# Reading a Mixed-Charge Groove: Helix Chemistry Against a Thioredoxin-Family Protein

How should a small helical protein grip a surface that is acidic in one place, greasy in the next and polar just beyond? That is the problem posed by this thioredoxin family protein from Alphaproteobacteria, whose sequence here may be one domain of the whole. An acidic patch calls for positive charge, an oily patch for nonpolar side chains, and a polar edge for hydrogen bonds. One small binder has to supply all three.

Every structure described here is modelled, and every effect on binding comes from a computed interface score, not from an experiment.

Target sequence: MTRVVKFLLFFLSSVGMTNTALAERAVVGDAAPAFTGTDADGKPHNLAAYRGKTVVLEWTNHDCPFVGKHYDSGNMQKLQRRAVKDGVVWLSIVSSAPGTQGHVSPDEAKEISASDKAAHTAKILDPSGKIGRLYGATTTPHMYIIKPNGKLAYAGAIDSEPGWDESEIAGATNYVTMALKAVKAGKAPNPSSTRPYGCSVKYD

Starting binder: MKKKLDPKDRRKILSLLMKEDPGIDIDKLSEKLIEAGKSKEPVSFSLETDDKKQEFYLDWENGEEIEVKFNGKKYYVER

Computed backbone of the complex, before any changes:
């Protein structure tokens, strides 16, 4: 009987959190929302298991031209390689609902990651949108940098140029590079929050 | 059509059309491209934006390039 009551309270807590839109989003300066996500090989990734390391969360959609801007140019892969070489955990997250732009099966996710020569640590499949909604991810790309202590240091755009044209990358301030450098130096990123740009995340 | 449009095909078409009309609805166009890419035959569809109806035609039957017609112009996108 006591376990049935705990199940009901857990449901009400989850519903209560969804009724407060801003409270459901990650807040810079606070603990990053906890989650476990599953990659294309069925392997679980628990955010708390990465304490002691910087974590990058990249919301992505392989059909989105704003994402393609960074993968077709090689800019995203360069960021991923440099970060991972530095011991950063890079999690790419697909929150596209079934039947929408960017949704992938596990096999499709692996094929796309291989074709892109992606250098992420793992690609998390979030077809229910649970993780995306928990973080308040609104666009692809949408970037989050989490410090080794689990606090969110940066949330926003990948860079300062919100277009889709590759030629804009060279003149942009890359906010992911800026934030990773600041975190490595034990400093707050400046800016610590920016408006993300891209395609809307395709929640159900 | 023998082969589905893959994500790189769809991104190339989107980038082309966004350059030709920066006001195009990216989300609606992308949904239409996903649906169209499932067809085995040439596909026509339309979008309504800014009080105008925009018409699109896609054909990729030869497998090496995608023929795109938009606003009375014809384009080719290499796969």
């Amino acid at each position: 009987m006591t376990r049935v009551v705990k199940f009901l309270l857990f449901f009400l807590s989850s519903v209560g959190m969804t009724n407060t839109a801003l409270a459901e989003r990650a807040v810079v300066g606070d603990a990053a929302p906890a989650f476990t996500g599953t990659d294309a090989d069925g392997k679980p990734h628990n955010l708390a298991a990465y304490r002691g390391k910087t974590v990058v969360l990249e919301w992505t959609n392989h059909d989105c031209p704003f994402v393609g801007k960074h993968y077709d140019s090689g800019n995203m892969q360069k960021l991923q390689r440099r970060a991972v070489k530095d011991g950063v955990v890079w999690l790419s997250i697909v929150s596209s609902a079934p039947g929408t732009q960017g949704h992938v099966s596990p096999d499709e996710a692996k094929e796309i990651s291989a074709s892109d020569k992606a250098a992420h640590t793992a690609k998390i499949l979030d077809p229910s949108g649970k993780i995306g909604r928990l973080y308040g991810a609104t666009t692809t790309p949408h970037m989050y940098i989490i410090k080794p202590n689990g606090k969110l240091a940066y949330a926003g755009a990948i860079d300062s140029e919100p277009g889709w044209d590759e030629s804009e990358i060279a003149g942009a301030t890359n906010y992911v590079t800026m934030a990773l450098k600041a975190v490595k130096a034990g400093k707050a990123p400046n800016p610590s929050s920016t408006r993300p740009y891209g395609c809307s995340v395709k929640y159900d | 059509m023998k082969k589905k449009l893959d994500p790189k095909d769809r991104r190339k078409i989107l980038s082309l059309l966004m350059k030709e009309d920066p006001g195009i609805d990216i989300d609606k166009l992308s949904e239409k491209l996903i649906e169209a890419g499932k067809s085995k035959e040439p596909v026509s569809f339309s979008l309504e934006t800014d009080d105008k109806k925009q018409e699109f035609y896609l054909d990729w039957e030869n497998g090496e390039e995608i023929e795109v017609k938009f606003n009375g112009k014809k384009y080719y996108v290499e796969r």

On the target, Asp63 and Asp72 supply the negative charge, Pro65, Phe66 and Trp164 the greasy surface, and Gln101, Ser200 and Lys202 much of the polar edge. The binder meets them with two helices. In helix 1, Arg10 and Arg11 face the acids while Leu14 and Met18 cover the greasy surface. In helix 2, Ile26 adds to that cover, and Asp27, Ser30 and Ile34 meet the polar edge.

## Strand 2 and the polar side of helix 2

What happens with aspartate in place of Glu55, in the binder's second strand?

Predicted binding is essentially unchanged, and the running best stays as it is. Neither side chain has a steady contact with the target. The mutation also keeps the negative charge and only shortens the side chain, which probably explains the small effect.

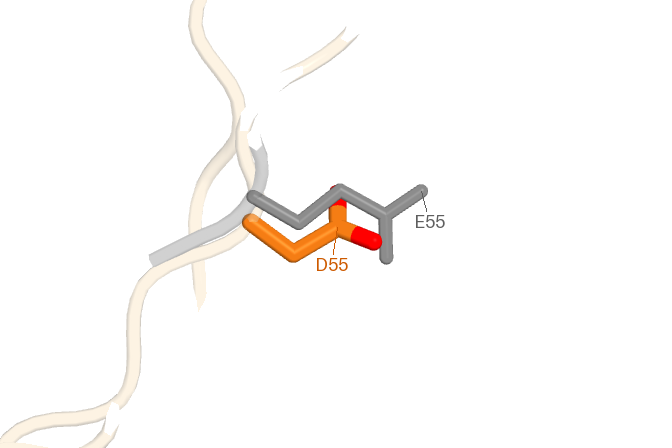
Aspartate in place of Glu55, with the old side chain gray and the new one orange; no target residue (blue) is close enough to be drawn. The close-ups each come from a single predicted structure, whose polar contacts are dashed; only those that persist from model to model count as bonds in the text.

What does leucine do in place of Asp27, in helix 2?

It is computed to be neutral, so the running best is kept. Asp27 hydrogen-bonds to the target's Ser200 and forms a salt bridge with Lys202. Leu27 gives up both and rests on Pro65 instead, while neighboring Ile26 shifts from Phe66 to Trp164. A plausible reading is that the new nonpolar contact makes up for the lost polar ones.

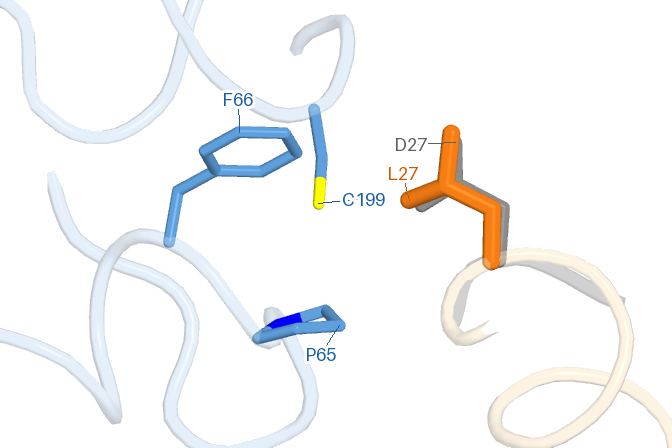
Leucine in place of Asp27, with the target's Pro65, Phe66 and Cys199.

One turn further along helix 2, how does leucine fare in place of Ser30?

This candidate performs on a par with the running best in silico and is not carried forward. Ser30 touches Gln101 and hydrogen-bonds to it. Leu30 loses the hydrogen bond but still touches Gln101 and reaches Asp63 as well. The wider contact may offset the lost bond.

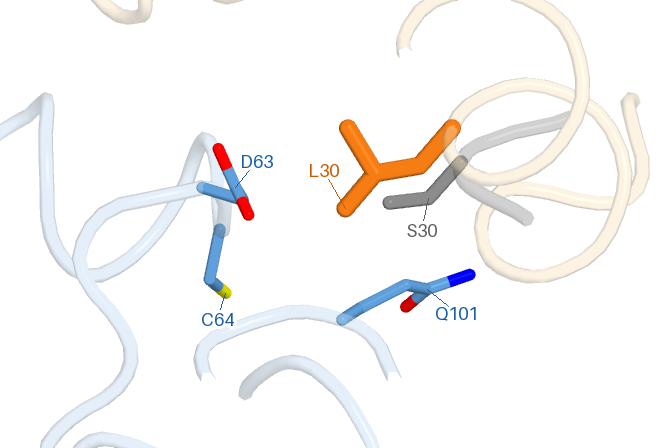
Leucine in place of Ser30, with the target's Asp63, Cys64 and Gln101.

## The arginines of helix 1 and Ser30 of helix 2

What if glutamate takes the place of Arg10, in helix 1?

The mutation is predicted to destabilize the complex, and the running best stands. Arg10 lies against the target's Asp63 and forms a salt bridge with it. The model gives no reliable placement for Glu10, so its own contacts can't be read. The likely cause is charge: glutamate is negative, like Asp63, so attraction gives way to repulsion.

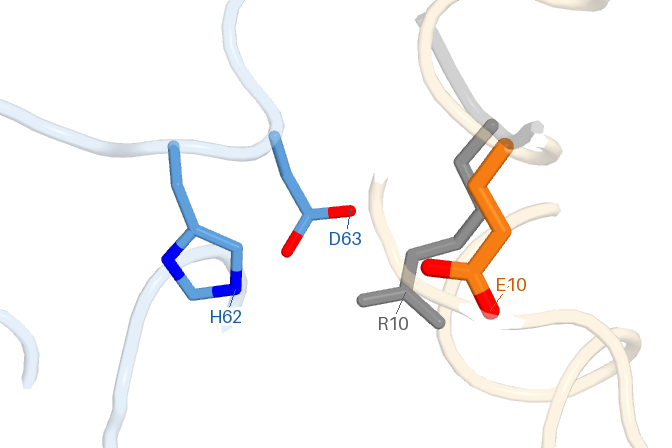
Glutamate in place of Arg10, laid onto the earlier design's pose, with the target's His62 and Asp63.

Back at Ser30, what does phenylalanine do?

It underperforms the running best in silico and is dropped. Ser30's contact and hydrogen bond with Gln101 are the reference, but the model does not settle on a trustworthy position for Phe30. Since leucine is tolerated here, greasiness alone is not an obvious fault; the bulk of a rigid aromatic ring may be.

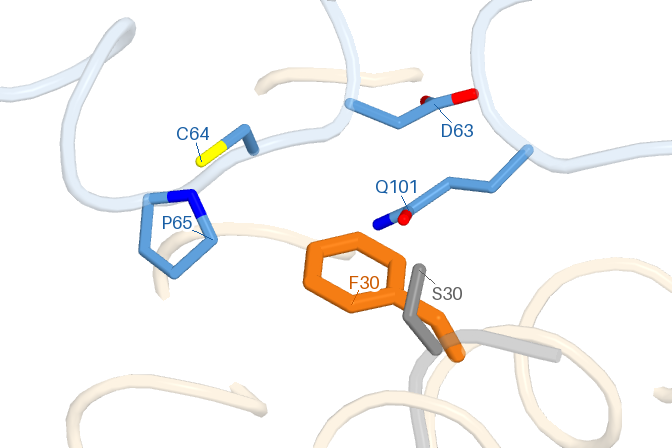
Phenylalanine in place of Ser30, with the target's Asp63, Cys64, Pro65 and Gln101.

Can threonine stand in for Arg11, in helix 1?

Predicted binding is weaker, and Arg11 stays. Its side chain hydrogen-bonds to the backbone of the target's His62, forms a salt bridge with Asp72, and lies against His62, Asp63, Cys64 and Gly68. The pose with Thr11 is too uncertain to list contacts. Still, threonine is short and uncharged, so it cannot form that salt bridge, which probably contributes to the loss.

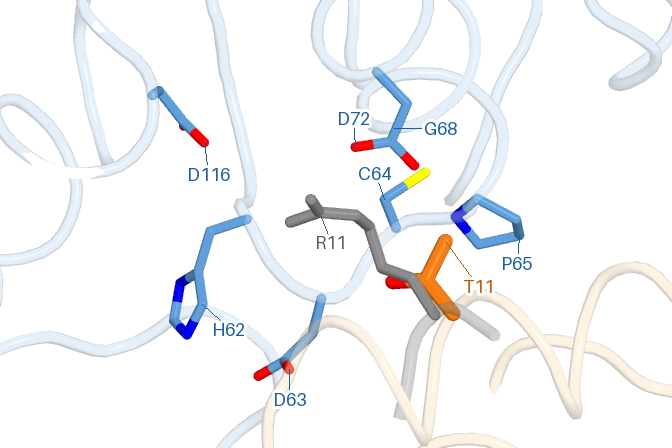
Threonine in place of Arg11, with target residues including His62, Asp63, Gly68 and Asp72.

And methionine in place of Ser30?

Predicted affinity is about level, and the running best does not change. Met30 touches Asp63 and Gln101, as leucine does, without serine's hydrogen bond to Gln101. The backbone of the binder's Asp27 gains a hydrogen bond to Gln101. As with leucine, added nonpolar contact may balance what serine's hydroxyl provided.

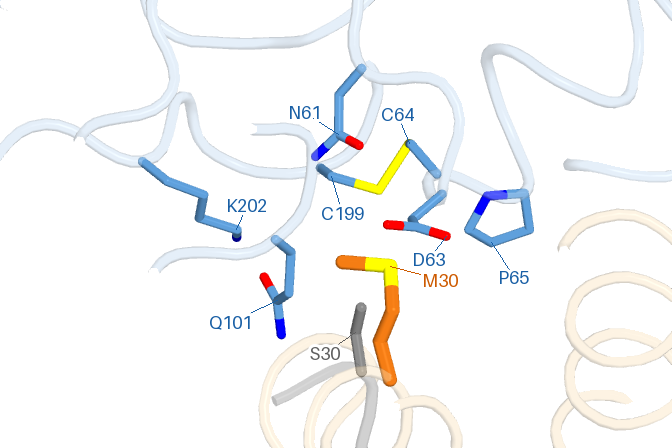
Methionine in place of Ser30, with target residues including Asp63, Pro65, Gln101 and Lys202.

## The greasy patch under Met18 and Ile26

Met18, near the end of helix 1, lies against Pro65, Phe66 and Trp164. How does phenylalanine compare?

The mutation is computed to be neutral, and methionine is retained. Phe18 keeps Phe66 and Trp164 but loses Pro65, and the binder's Ile26 loses its contact with Phe66. One nonpolar side chain has replaced another on a nonpolar surface, which may be why so little changes.

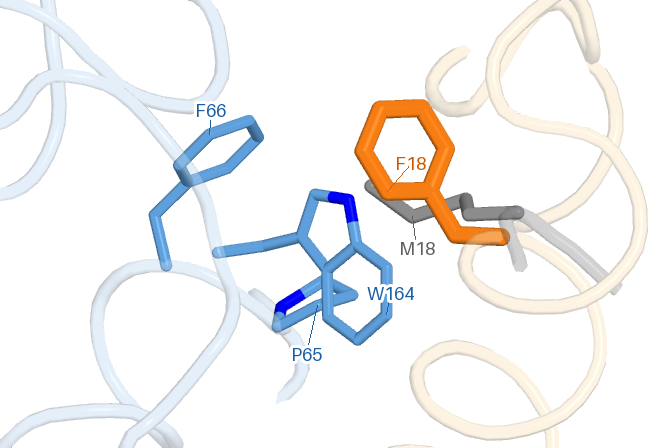
Phenylalanine in place of Met18, with the target's Pro65, Phe66 and Trp164.

Does tryptophan, larger still, behave differently in place of Met18?

In silico it neither outperforms nor underperforms the running best, which stays as it was. Trp18 itself touches only Trp164, but Leu14 and Ile26 now reach Trp164 too, and Glu31 forms a salt bridge with Lys202. Against that, Arg11 loses His62 and Ser30 loses its packing against Gln101. These gains and losses may roughly cancel.

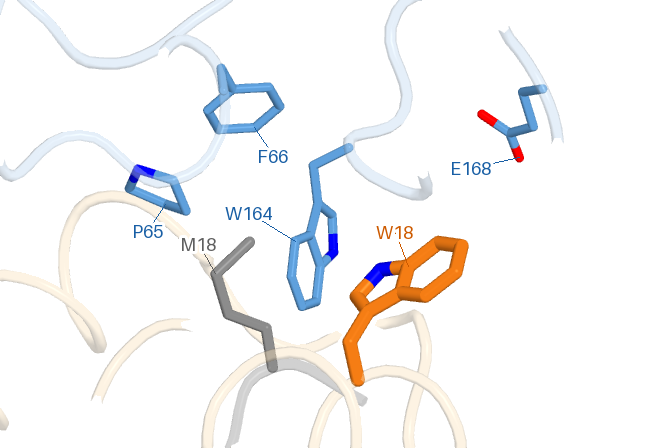
Tryptophan in place of Met18, with the target's Pro65, Phe66, Trp164 and Glu168.

What about a charged residue here, with lysine in place of Ile26 in helix 2?

Predicted binding holds about steady, and the mutation is not adopted. Ile26 covers Pro65 and Phe66; Lys26 keeps only Phe66, and Asp27 loses its hydrogen bond to Ser200. Lysine's long hydrocarbon chain can still lie against a greasy residue, which may soften the cost of its charge.

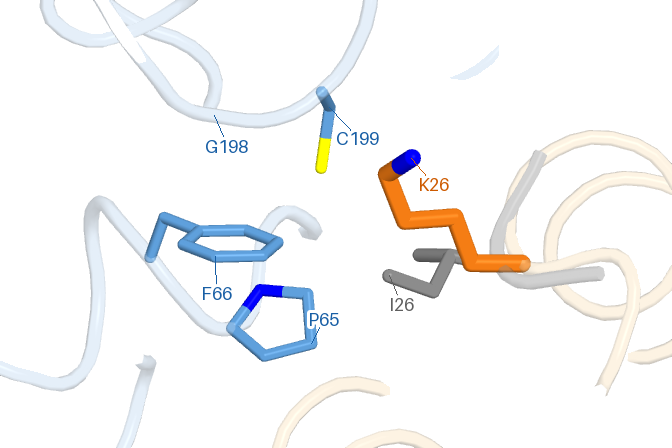
Lysine in place of Ile26, with the target's Pro65, Phe66, Gly198 and Cys199.

## Positions away from the contact surface

What does serine do in place of Gly37, toward the end of helix 2?

It is predicted to stabilize the complex, and the serine variant becomes the running best. Neither residue has a steady contact with the target, so the contacts do not explain the gain. One possibility is indirect: glycine is unusually flexible, and serine may hold the helix more firmly.

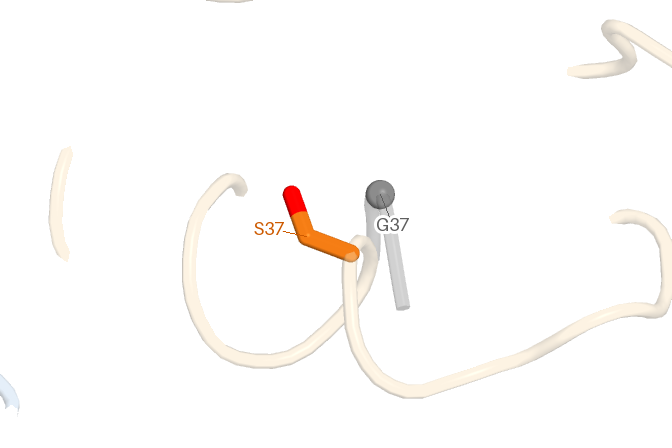
Serine in place of Gly37; no target residue is close enough to be drawn.

With Ser37 in place, does aspartate for Glu55 read any differently?

No: predicted affinity is again about the same, and Glu55 remains. As before, neither side chain has a steady contact with the target, and the charge is unchanged.

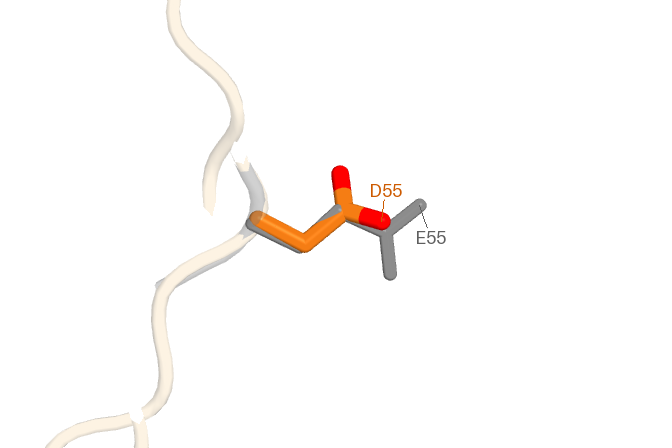
Aspartate in place of Glu55, in the design carrying Ser37; no target residue is close enough to be drawn.

What about proline in place of Gly63, in a loop?

The mutation is computed to be favorable, and Pro63 joins Ser37 in the new running best. This position has no steady contact with the target before or after, so the interface offers no explanation. Proline restricts the backbone where glycine leaves it loose, so a steadier loop is a reasonable guess, but only a guess.

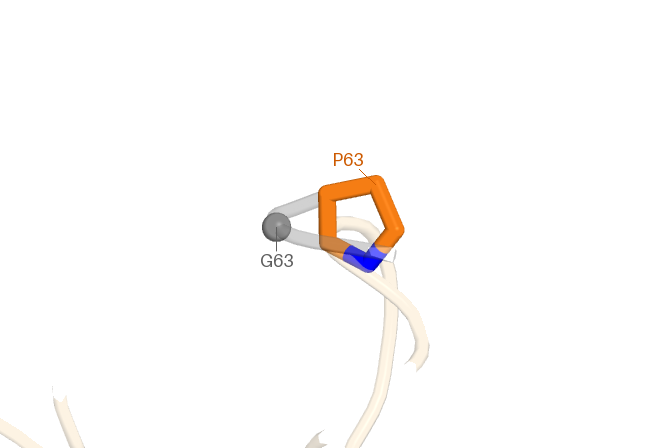
Proline in place of Gly63; no target residue is close enough to be drawn.

## The start of helix 1

Pro7, early in helix 1, lies against the target's His62. What does lysine do there?

It is predicted to destabilize the complex by a large margin, so proline stays. Lys7 exchanges the packing on His62 for a side-chain hydrogen bond to His62's backbone, and the binder's Arg11 loses its contact with Pro65. Those modest changes do not account for so large a drop.

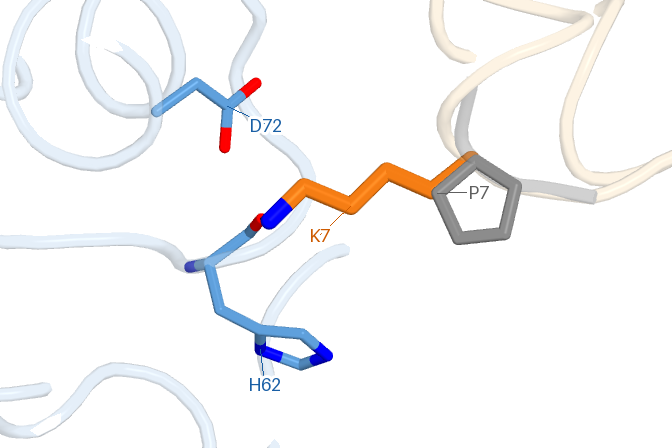
Lysine in place of Pro7, with the old binder laid onto the new pose and the target's His62 and Asp72.

And serine in place of Pro7?

This candidate far outperforms the running best in silico and replaces it. Ser7 hydrogen-bonds to His62 and Asp63, and also to Asp63's backbone. Nearby, Arg10 now packs against Asp63, Arg11 against His62, and Ile34 against Thr100. Serine's small hydroxyl group can form hydrogen bonds that proline's side chain cannot, which likely accounts for part of the gain.

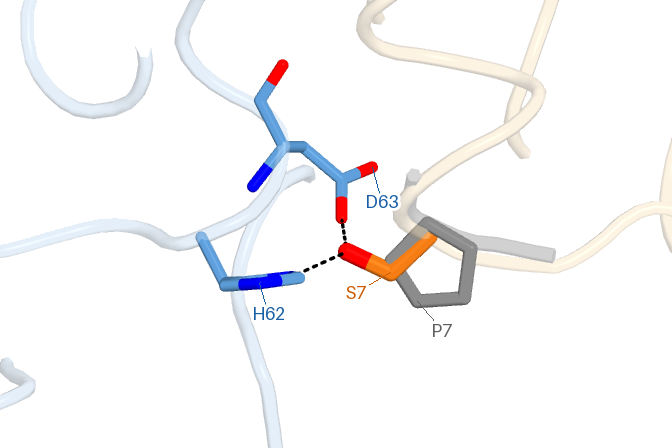
Serine in place of Pro7, with the target's His62 and Asp63.

## The acidic patch and the Thr100 edge

With Ser7 in place, can valine replace Arg11?

Predicted binding is far weaker, and arginine is kept. Val11 touches only Asp63 and Pro65, losing the salt bridge with Asp72 and the hydrogen bond to His62's backbone. Ser7 gains a hydrogen bond to that backbone, but Arg10 loses its packing on Asp63 and Ile34 its contact with Thr100. Like threonine, valine has no charge to offer Asp72, the likeliest reason for the loss.

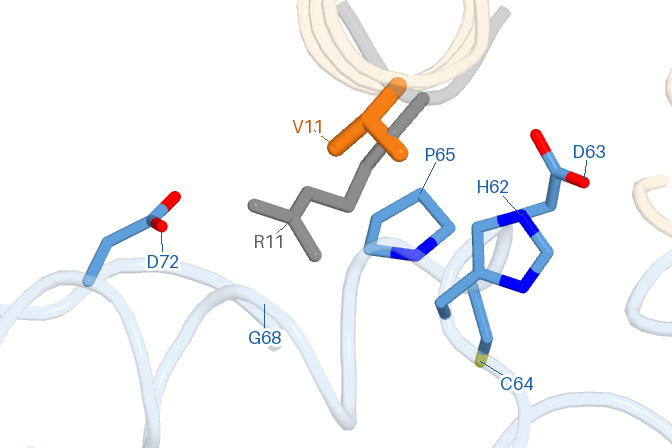
Valine in place of Arg11, with target residues including His62, Asp63, Gly68 and Asp72.

Does glutamate in place of Arg10 fare any differently in this newer design?

It is computed to be strongly unfavorable, and the running best stands. Arg10 again packs against Asp63 and pairs with it, while Glu10 again has no dependable placement. Like charges facing each other remain the simplest inference.

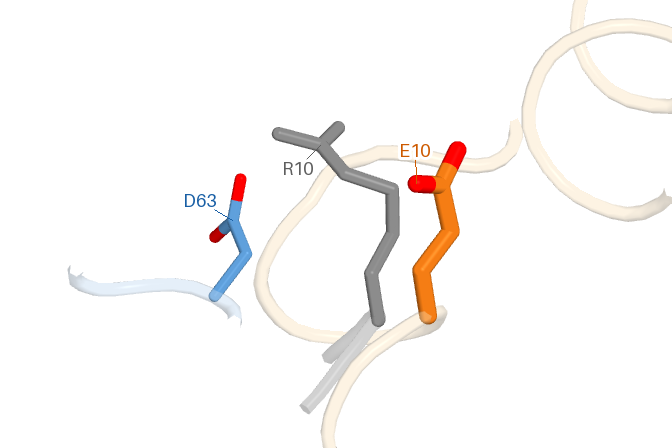
Glutamate in place of Arg10, in the design carrying Ser7, with the target's Asp63.

Finally, what does leucine do in place of Ile34, in helix 2?

Predicted affinity is lower, and isoleucine stays. Ile34 touches Thr100 and Gln101; Leu34 keeps only Thr100. Arg10 also loses its packing on Asp63, and Arg11 its contact with His62. The two side chains are equally greasy and equal in size, so their different branching probably matters.

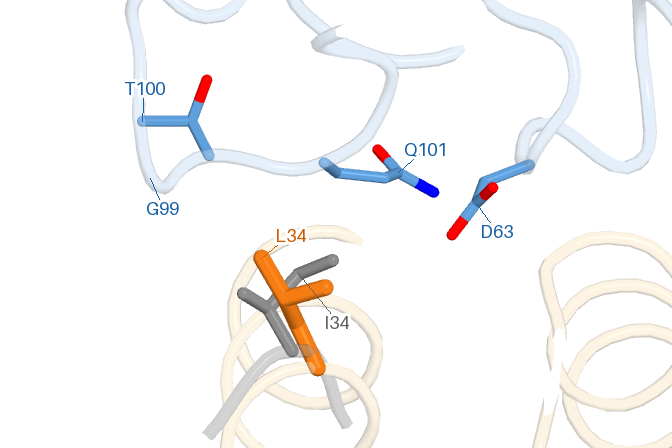
Leucine in place of Ile34, with the target's Asp63, Gly99, Thr100 and Gln101.

The best design overall is therefore the one carrying Ser7, Ser37 and Pro63, predicted to be far better than the starting binder.

Final binder: MKKKLDSKDRRKILSLLMKEDPGIDIDKLSEKLIEASKSKEPVSFSLETDDKKQEFYLDWENPEEIEVKFNGKKYYVER

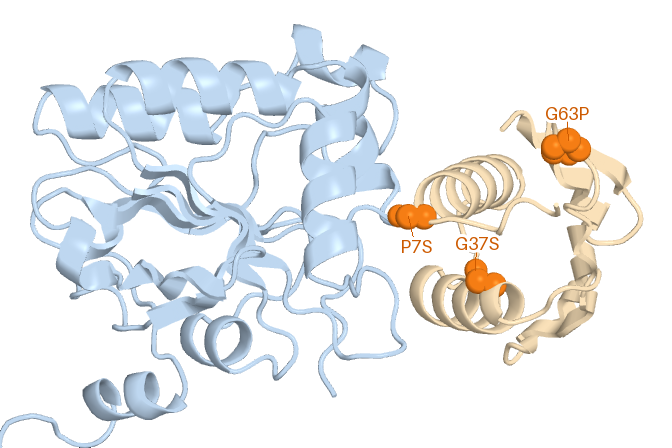
The whole final complex, with the target pale blue, the binder pale orange, and the side chains that differ from the start as orange spheres.

## What this target wants from a binder

The predictions favor positive charge against the acidic patch above all. Arginine at binder position 10 suits Asp63, and glutamate there is unfavorable in both designs tested. Arginine at position 11 serves Asp72 and the backbone of His62; the uncharged threonine and valine both cost predicted binding.

At position 7 they favor a small side chain that can hydrogen-bond to His62 and Asp63. Serine does far better than proline, and lysine far worse, so polarity alone is not enough.

The greasy patch of Pro65, Phe66 and Trp164 is more forgiving. Methionine, phenylalanine and tryptophan are about equal at position 18, and even lysine is tolerated at position 26. Leu14 also covers Pro65, but no replacement tests it.

Along helix 2, position 34 favors isoleucine over leucine beside Thr100 and Gln101. Position 30 accepts serine, leucine or methionine, but not phenylalanine. Aspartate at position 27 can become leucine at no clear cost, so its salt bridge with Lys202 does not look essential.

Away from the target, serine at position 37 and proline at position 63 each help in the predictions, for reasons the contacts do not show. What to avoid is clearer: negative charge facing Asp63, loss of the arginine that pairs with Asp72, a long charged side chain at position 7, and an aromatic ring at position 30.